Substitutions in a minibinder against a Pseudomonas DUF669 protein

The target was a DUF669 domain-containing protein from Pseudomonas.

Target sequence: MKNNATGRFKWKVGAQAFESTDLGFVADDQSEDFVVQARSTASDGVDVELTLYIPERDPQRKKYTYGSHDEYQASVHYTVGGRPNSWQGGYVVREAADFSSSDPGIWRVKLIFGIEVALNGGVISIKGEGDVKGAAPWGKTLRKRFPSKPKRKPLPPG

Starting binder sequence: MSTVTIPLEDISGVDRSDLEGLAEDVLRFMNPLREPDGAPRVVKVDISFDGDNLVIRFEYDSPIPERLARRDHRRLRYSLALRR

Predicted starting complex, target first:
Amino acid sequence: MKNNATGRFKWKVGAQAFESTDLGFVADDQSEDFVVQARSTASDGVDVELTLYIPERDPQRKKYTYGSHDEYQASVHYTVGGRPNSWQGGYVVREAADFSSSDPGIWRVKLIFGIEVALNGGVISIKGEGDVKGAAPWGKTLRKRFPSKPKRKPLPPG
Amino acid sequence: MSTVTIPLEDISGVDRSDLEGLAEDVLRFMNPLREPDGAPRVVKVDISFDGDNLVIRFEYDSPIPERLARRDHRRLRYSLALRR
């Protein structure tokens, strides 16, 4: 079962263009963080993923630049064949966001990004943008799907 | 010194026969090649099993604020839980 995330991401890695509607959008109920993931397959059949960790749903900050030392540092990973590669530079812009509803299922965010990632002994540039709607709460959603041993407090009534 | 414990049933795409490879992936996840000056780096990752759990222990080369370590651990949990 996939979460309810819908939308579209597109990005380029060198000359290769990617487009994805296979998205994840997860919000942490213990912090203001959210995670957006876009999955695709490269021309050689290798699975790739962009994962963007945005430190908060703060309406005042729109741009996250690599190199911040504070708690509002974003992080971007480009995963190739299951192997993650952290960003080494660049930015993510939160072009639009709507987290005003009490229902995370209608939350949405638009992102623009231009990042650098170390890969295969070099540094590659990844540029793109995306739009995603439909967040799922972290922990509650995943634990409910695979609840093998809840040792903590019960989930809140929904 | 930080520890992350993840139920094995919550992890997919992890090769249980290659914990050294997994530790390398965790290091690559936690440490960009170019860090800002003064940022703590993870210098050691130990991965083991404890019953039905994967246990990941980290060592940083300098003090890290607890809230940032917890944030990084949450992001690692996202990555491992959503692996294919």

All structures and outcomes were computed, so each comparison reflects a predicted interface and not a measurement.

1. The starting binder received S17D, P32A and Y78R. S17 had no consistent contact, loop residue P32 rested on target S86, and Y78 in helix 2 lay against target V26, V35, Y53 and W138 while hydrogen-bonding to D28. The variant ranked worse and was dropped. It could not be placed reliably, possibly because arginine suited that largely hydrophobic patch poorly, although Y78R was not tested alone.

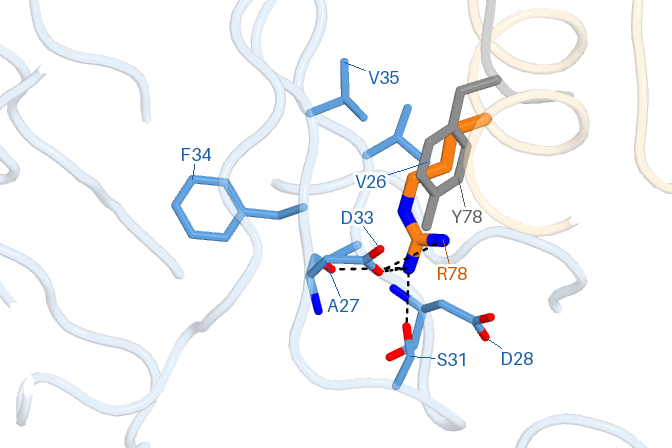
Y78R near target V26, D28 and V35, with the old side chain gray, the new one orange and target residues blue. Dashes in these pictures mark polar contacts in a single prediction; the text goes by what most predictions agree on, which may be fewer bonds.

2. R28K and P32L were combined. R28 in helix 1 had hydrogen-bonded to target N85 and the P84 backbone, while P32 touched target S86. The modelled interface deteriorated, and neither was kept. No dependable binding mode emerged; losing either arginine's hydrogen bonds or proline's rigidity may have contributed.

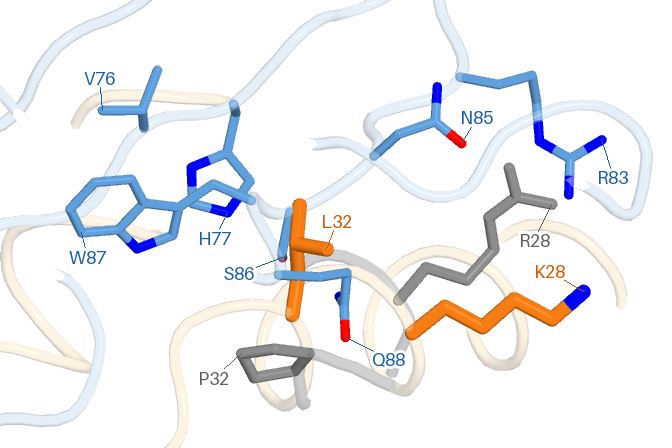
R28K and P32L near target H77, R83, N85 and S86.

3. R77I replaced a helix 2 arginine that leaned on target W138. The ranking was essentially unchanged, and the starting binder remained the working design. Isoleucine also met W138, suggesting that a nonpolar contact sufficed in this arrangement.

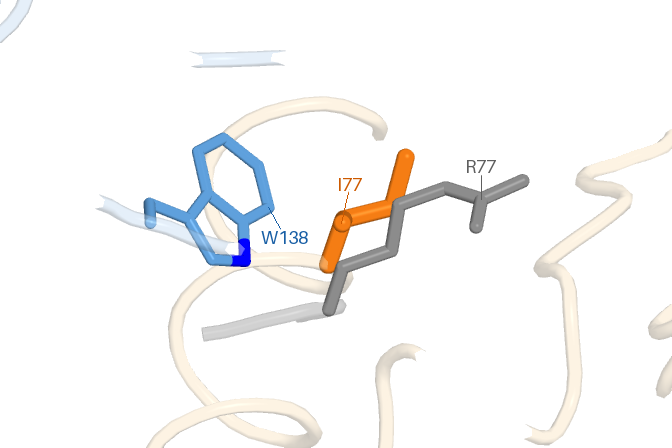
R77I beside target W138.

4. F29H changed a helix 1 ring that sat against target Y53 and H77. This variant ranked higher and became the working design. H29 only grazed target Y53 and P84, but the binder shifted, bringing its R74 against target D33 and its L82 against target V26, while its E24 lost a salt bridge to target R83. The smaller, more polar ring may have let helix 2 settle better.

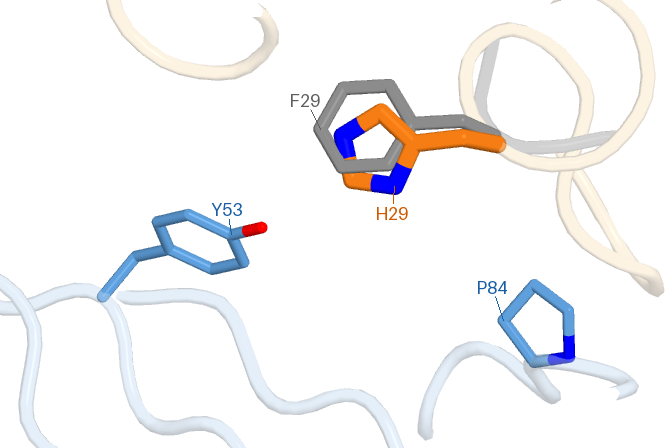
F29H with target Y53 and P84.

5. I6F in strand 1 was paired with R75Q in helix 2. I6 had no regular partner, whereas R75 lay against target Y53. The pair ranked far lower and was discarded. With no reliable placement, the cause was uncertain: glutamine may have lost the tyrosine contact, or phenylalanine may have disturbed the binder's fold.

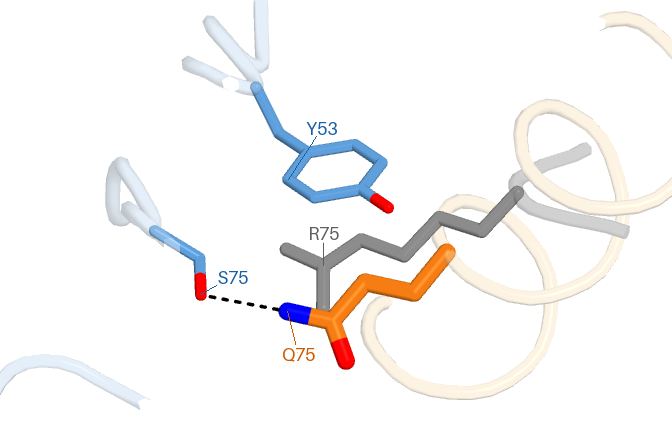
R75Q with target Y53 and S75.

6. R34N, R57H and Y78F were introduced together. Neither R34 in the loop nor R57 in strand 3 had a lasting contact; Y78 touched target V26 and V35 and hydrogen-bonded to D33 and the D28 backbone. The modelled interface improved greatly, and all three were carried forward. In the shifted complex, F78 also reached target F34 and Y53, N34 met target Q88 and hydrogen-bonded to the A118 backbone, and H57 remained unengaged. Binder E35 and R75 gained hydrogen bonds to target S86 and S75, respectively. Better hydrophobic burial and a better anchored loop were both plausible causes, but could not be separated.

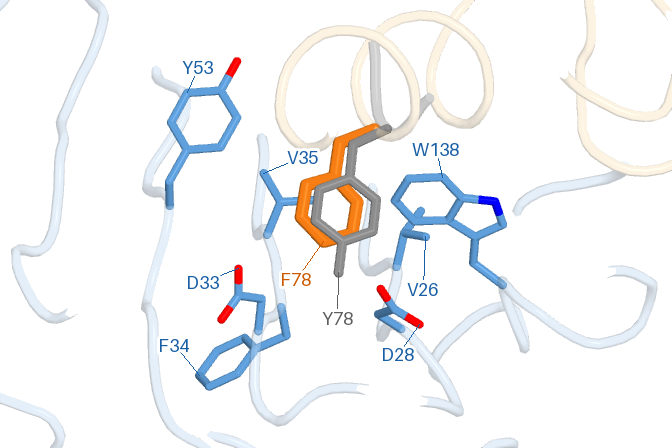
Y78F among target V26, F34, V35, Y53 and W138.

7. E35G removed the loop side chain that hydrogen-bonded to target S86. It was expected to hurt and was not retained. The binder moved, its G35 backbone bonded to target Y66, and its P32 left target H77 and P84. The missing side-chain bond and glycine's flexibility probably loosened the loop.

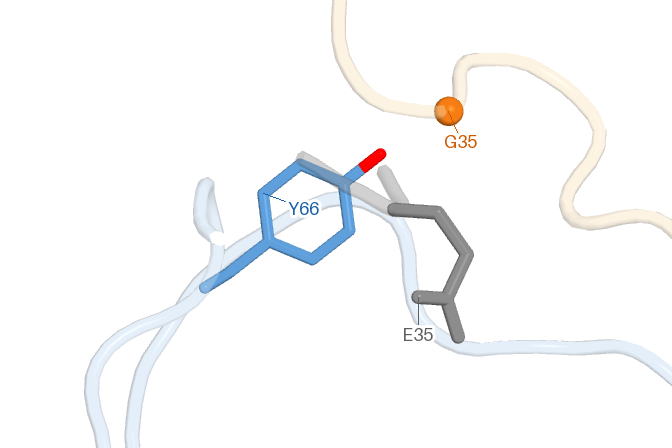
E35G near target Y66.

8. F78K and S79R altered neighbours in helix 2. F78 had nestled among target V26, F34, V35 and Y53, while S79 had no stable partner. The result ranked far worse, leaving the working design unchanged. No trustworthy placement was found. As in trial 1, a charge in the hydrophobic patch was a likely but not isolated cause.

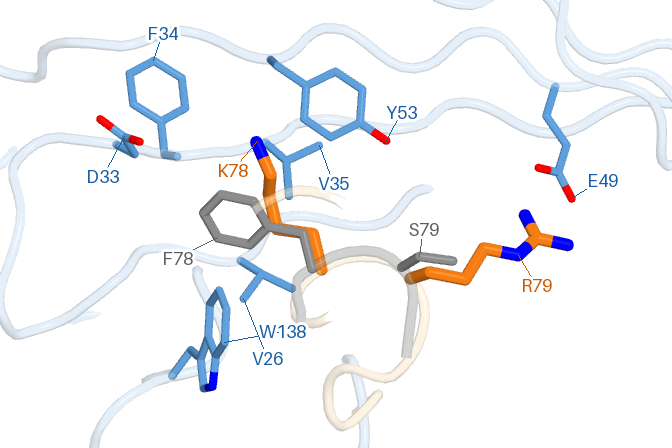
F78K and S79R near target V26, F34, V35, E49 and Y53.

9. P7A and E9W were made in strand 1 and the following loop. P7 had touched target L142, and E9 shared a backbone hydrogen bond with target M1. The modelled interface deteriorated sharply, and both were dropped. W9 reached target F146 in a shifted complex, but A7 made no persistent contact and binder D10 left target T141. The new aromatic contact apparently did not offset the disruption.

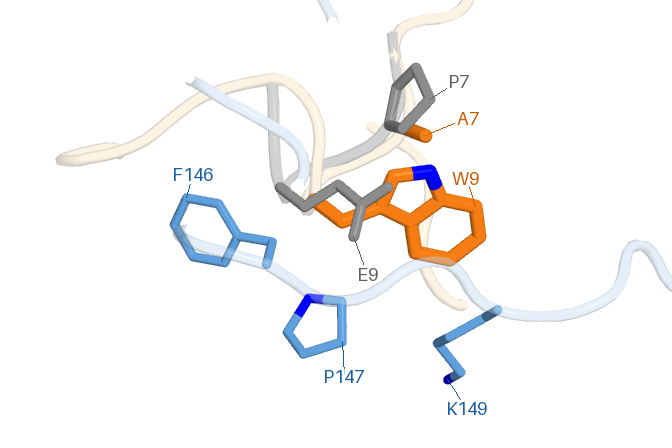
P7A and E9W with target F146, P147 and K149.

10. P65K in a loop and L68R in helix 2 replaced residues without consistent target contacts. The variant ranked better and became the working design. Neither new side chain engaged the target, although binder R74 gained contact with target D28 and binder L82 lost target V35. These contacts did not clearly explain the gain.

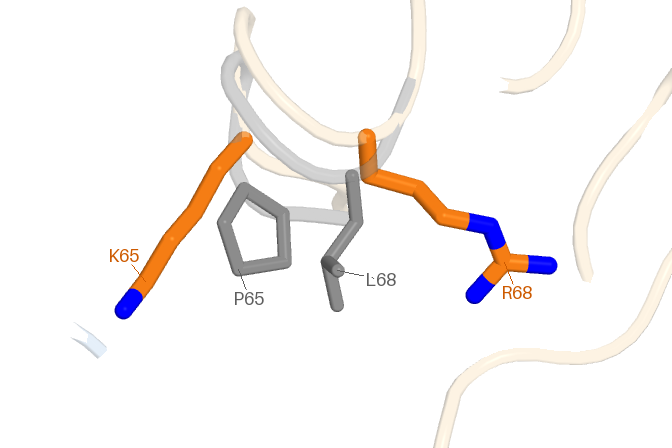
P65K and L68R, with no target residue near enough to draw.

11. P32L was tested alone, at a proline now resting on target H77 and P84. It ranked far lower and was rejected. L32 found no lasting partner, and the binder adopted a different binding mode. Proline's ring probably both fitted this surface and shaped the loop.

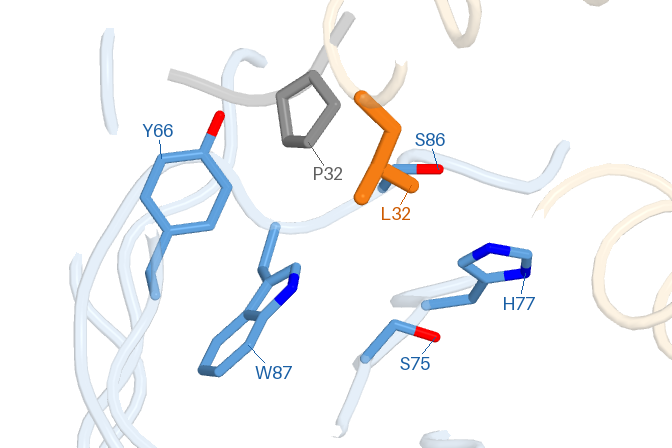
P32L near target Y66, H77, S86 and W87.

12. H29M, R77I and R84D were combined. H29 had brushed target Y53 and P84; R77 formed salt bridges with target D28 and D29 and touched W138; terminal R84 paired with target D22 and lay against R39. The set was expected to hurt considerably and was not kept. After a shift, M29 and I77 only skimmed target P84 and L142, respectively, and D84 was disengaged. Lost salt bridges were a likely cause; in trial 3, R77 had had none to lose.

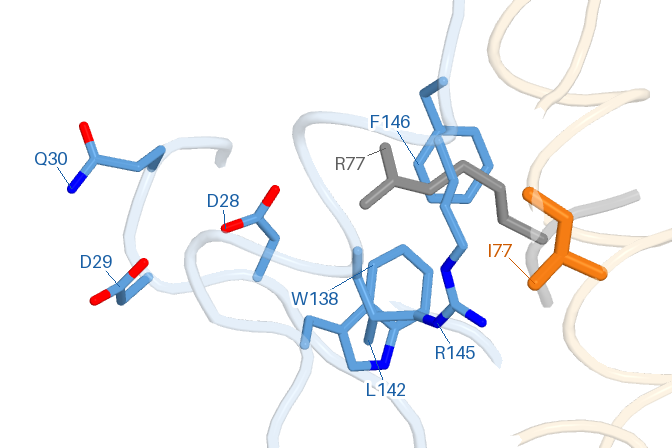
R77I near target D28, D29, W138 and L142.

13. R67K changed a helix 2 arginine in glancing contact with target P156, P157 and G158. The variant ranked lower, so arginine stayed. K67 lightly touched target E71, and binder R77 lost its salt bridge to target D28. Since charge was conserved, this indirect loss may have mattered, though the local contacts explained little.

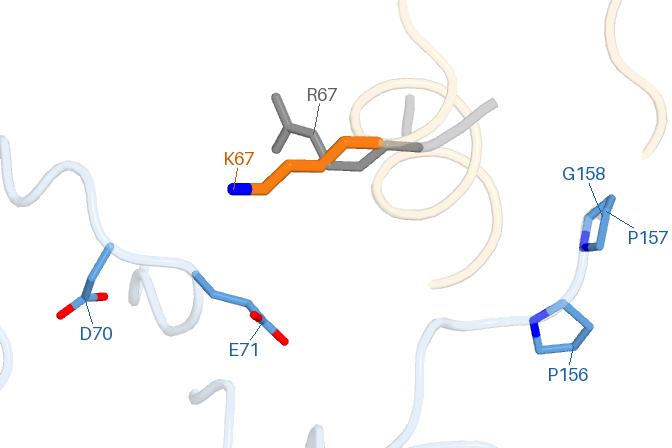
R67K with target E71, P156, P157 and G158.

14. P32S put a small polar residue in place of the proline lying on target H77 and P84. The modelled interface deteriorated markedly, and proline was retained. S32 touched and hydrogen-bonded to H77, but the binder shifted and its L33 lost target R83, N85 and a backbone hydrogen bond to P84. As with leucine, the loop seemed to need proline's backbone constraint.

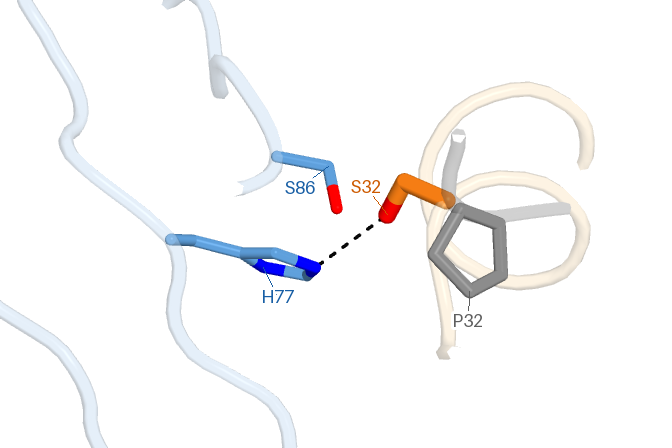
P32S beside target H77 and S86.

15. R74D, R77E and L82M were made along helix 2. R74 had formed a salt bridge with target D33, and R77 with target D28 and D29; L82 lay against target G24, V26 and Q37. The variant ranked far worse and was set aside. It had no reliable placement, plausibly because the new carboxylates repelled the acidic target loop, although L82M could have contributed.

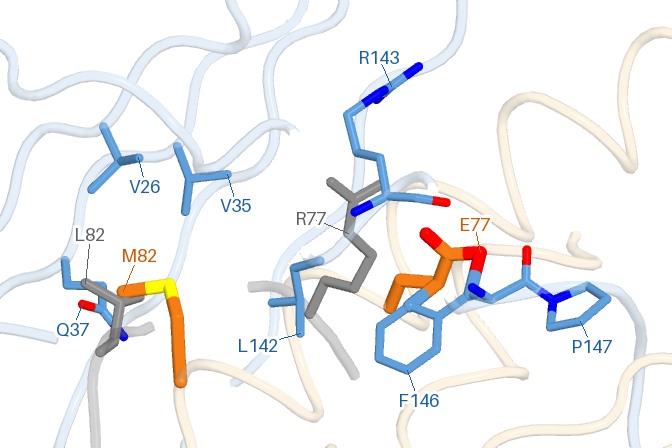
L82M and R77E with target V26, V35, Q37, L142 and R143.

16. E9V accompanied R74L. E9 had only brushed target K140, while R74 touched target D28 and paired with D33. The combination ranked much lower and was dropped. L74 spread over target D28, D33, F34, V35 and Y53, but the binder shifted, separating its N34 from target Q88 and its R75 from target Y53, and breaking its R77 salt bridge to D28. Added nonpolar contact apparently could not replace charge pairing, though E9V was not excluded as a cause.

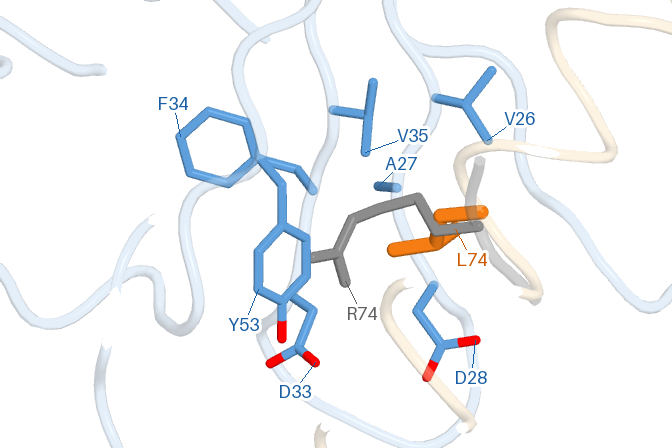
R74L among target D28, D33, F34, V35 and Y53.

17. P32V, R67W and L82E were applied together. P32 had rested on target H77 and P84, R67 grazed the target's C terminus, and L82 touched target G24, V26 and Q37. The modelled interface deteriorated severely, and none was kept. In the shifted complex, W67 met target E71 and Y72 and E82 formed a salt bridge with target R39, but V32 was disengaged and binder L33 lost the same contacts as in trial 14. Loop disruption and lost leucine packing were both possible causes.

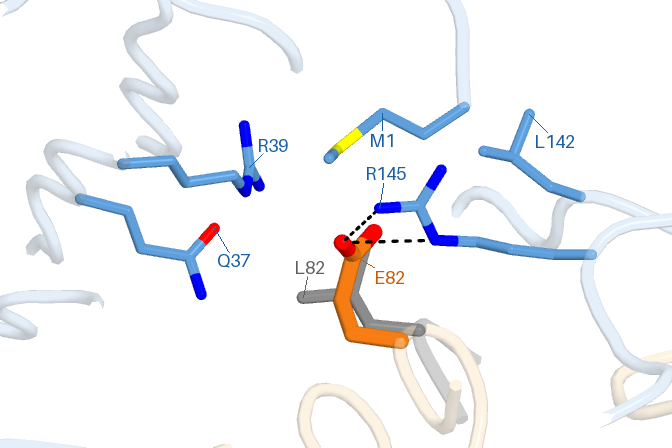
L82E near target Q37, R39 and R145.

The best design came from trial 10 and carried F29H, R34N, R57H, P65K, L68R and Y78F. It ranked far higher than the starting binder, and its interface was predicted with confidence.

Final binder sequence: MSTVTIPLEDISGVDRSDLEGLAEDVLRHMNPLNEPDGAPRVVKVDISFDGDNLVIHFEYDSPIKERRARRDHRRLRFSLALRR

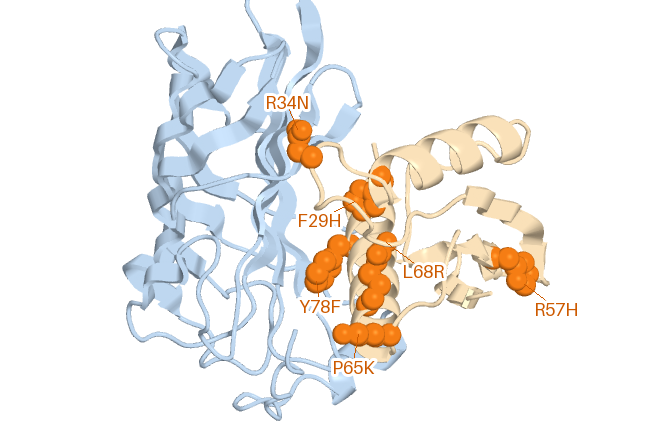
The final complex, with the target pale blue, the binder pale orange and side chains that differ from the start as orange spheres.

The predictions favored a binder gripping the target with helix 2 and the loop at positions 32 to 35. On the helix, they favored phenylalanine at 78 against target V26, F34, V35, Y53 and W138, with nonpolar A81 and L82 beside it. Arginines bordered this patch: binder R74 and R77 paired with the acidic target loop of D28, D29 and D33, binder R75 met target Y53 and S75, and terminal R84 paired with target D22. In the binder loop, the predictions favored proline at 32, L33 backbone bonds to target P84 and S86, and hydrogen-bonding side chains at 34 and 35. They argued most directly against replacing P32, placing glycine at 35 or shortening R67 to lysine. Combined substitutions also suggested avoiding a positive charge at 78, the loss of the salt-bridging arginines, and new contacts gained at the cost of displacing established ones.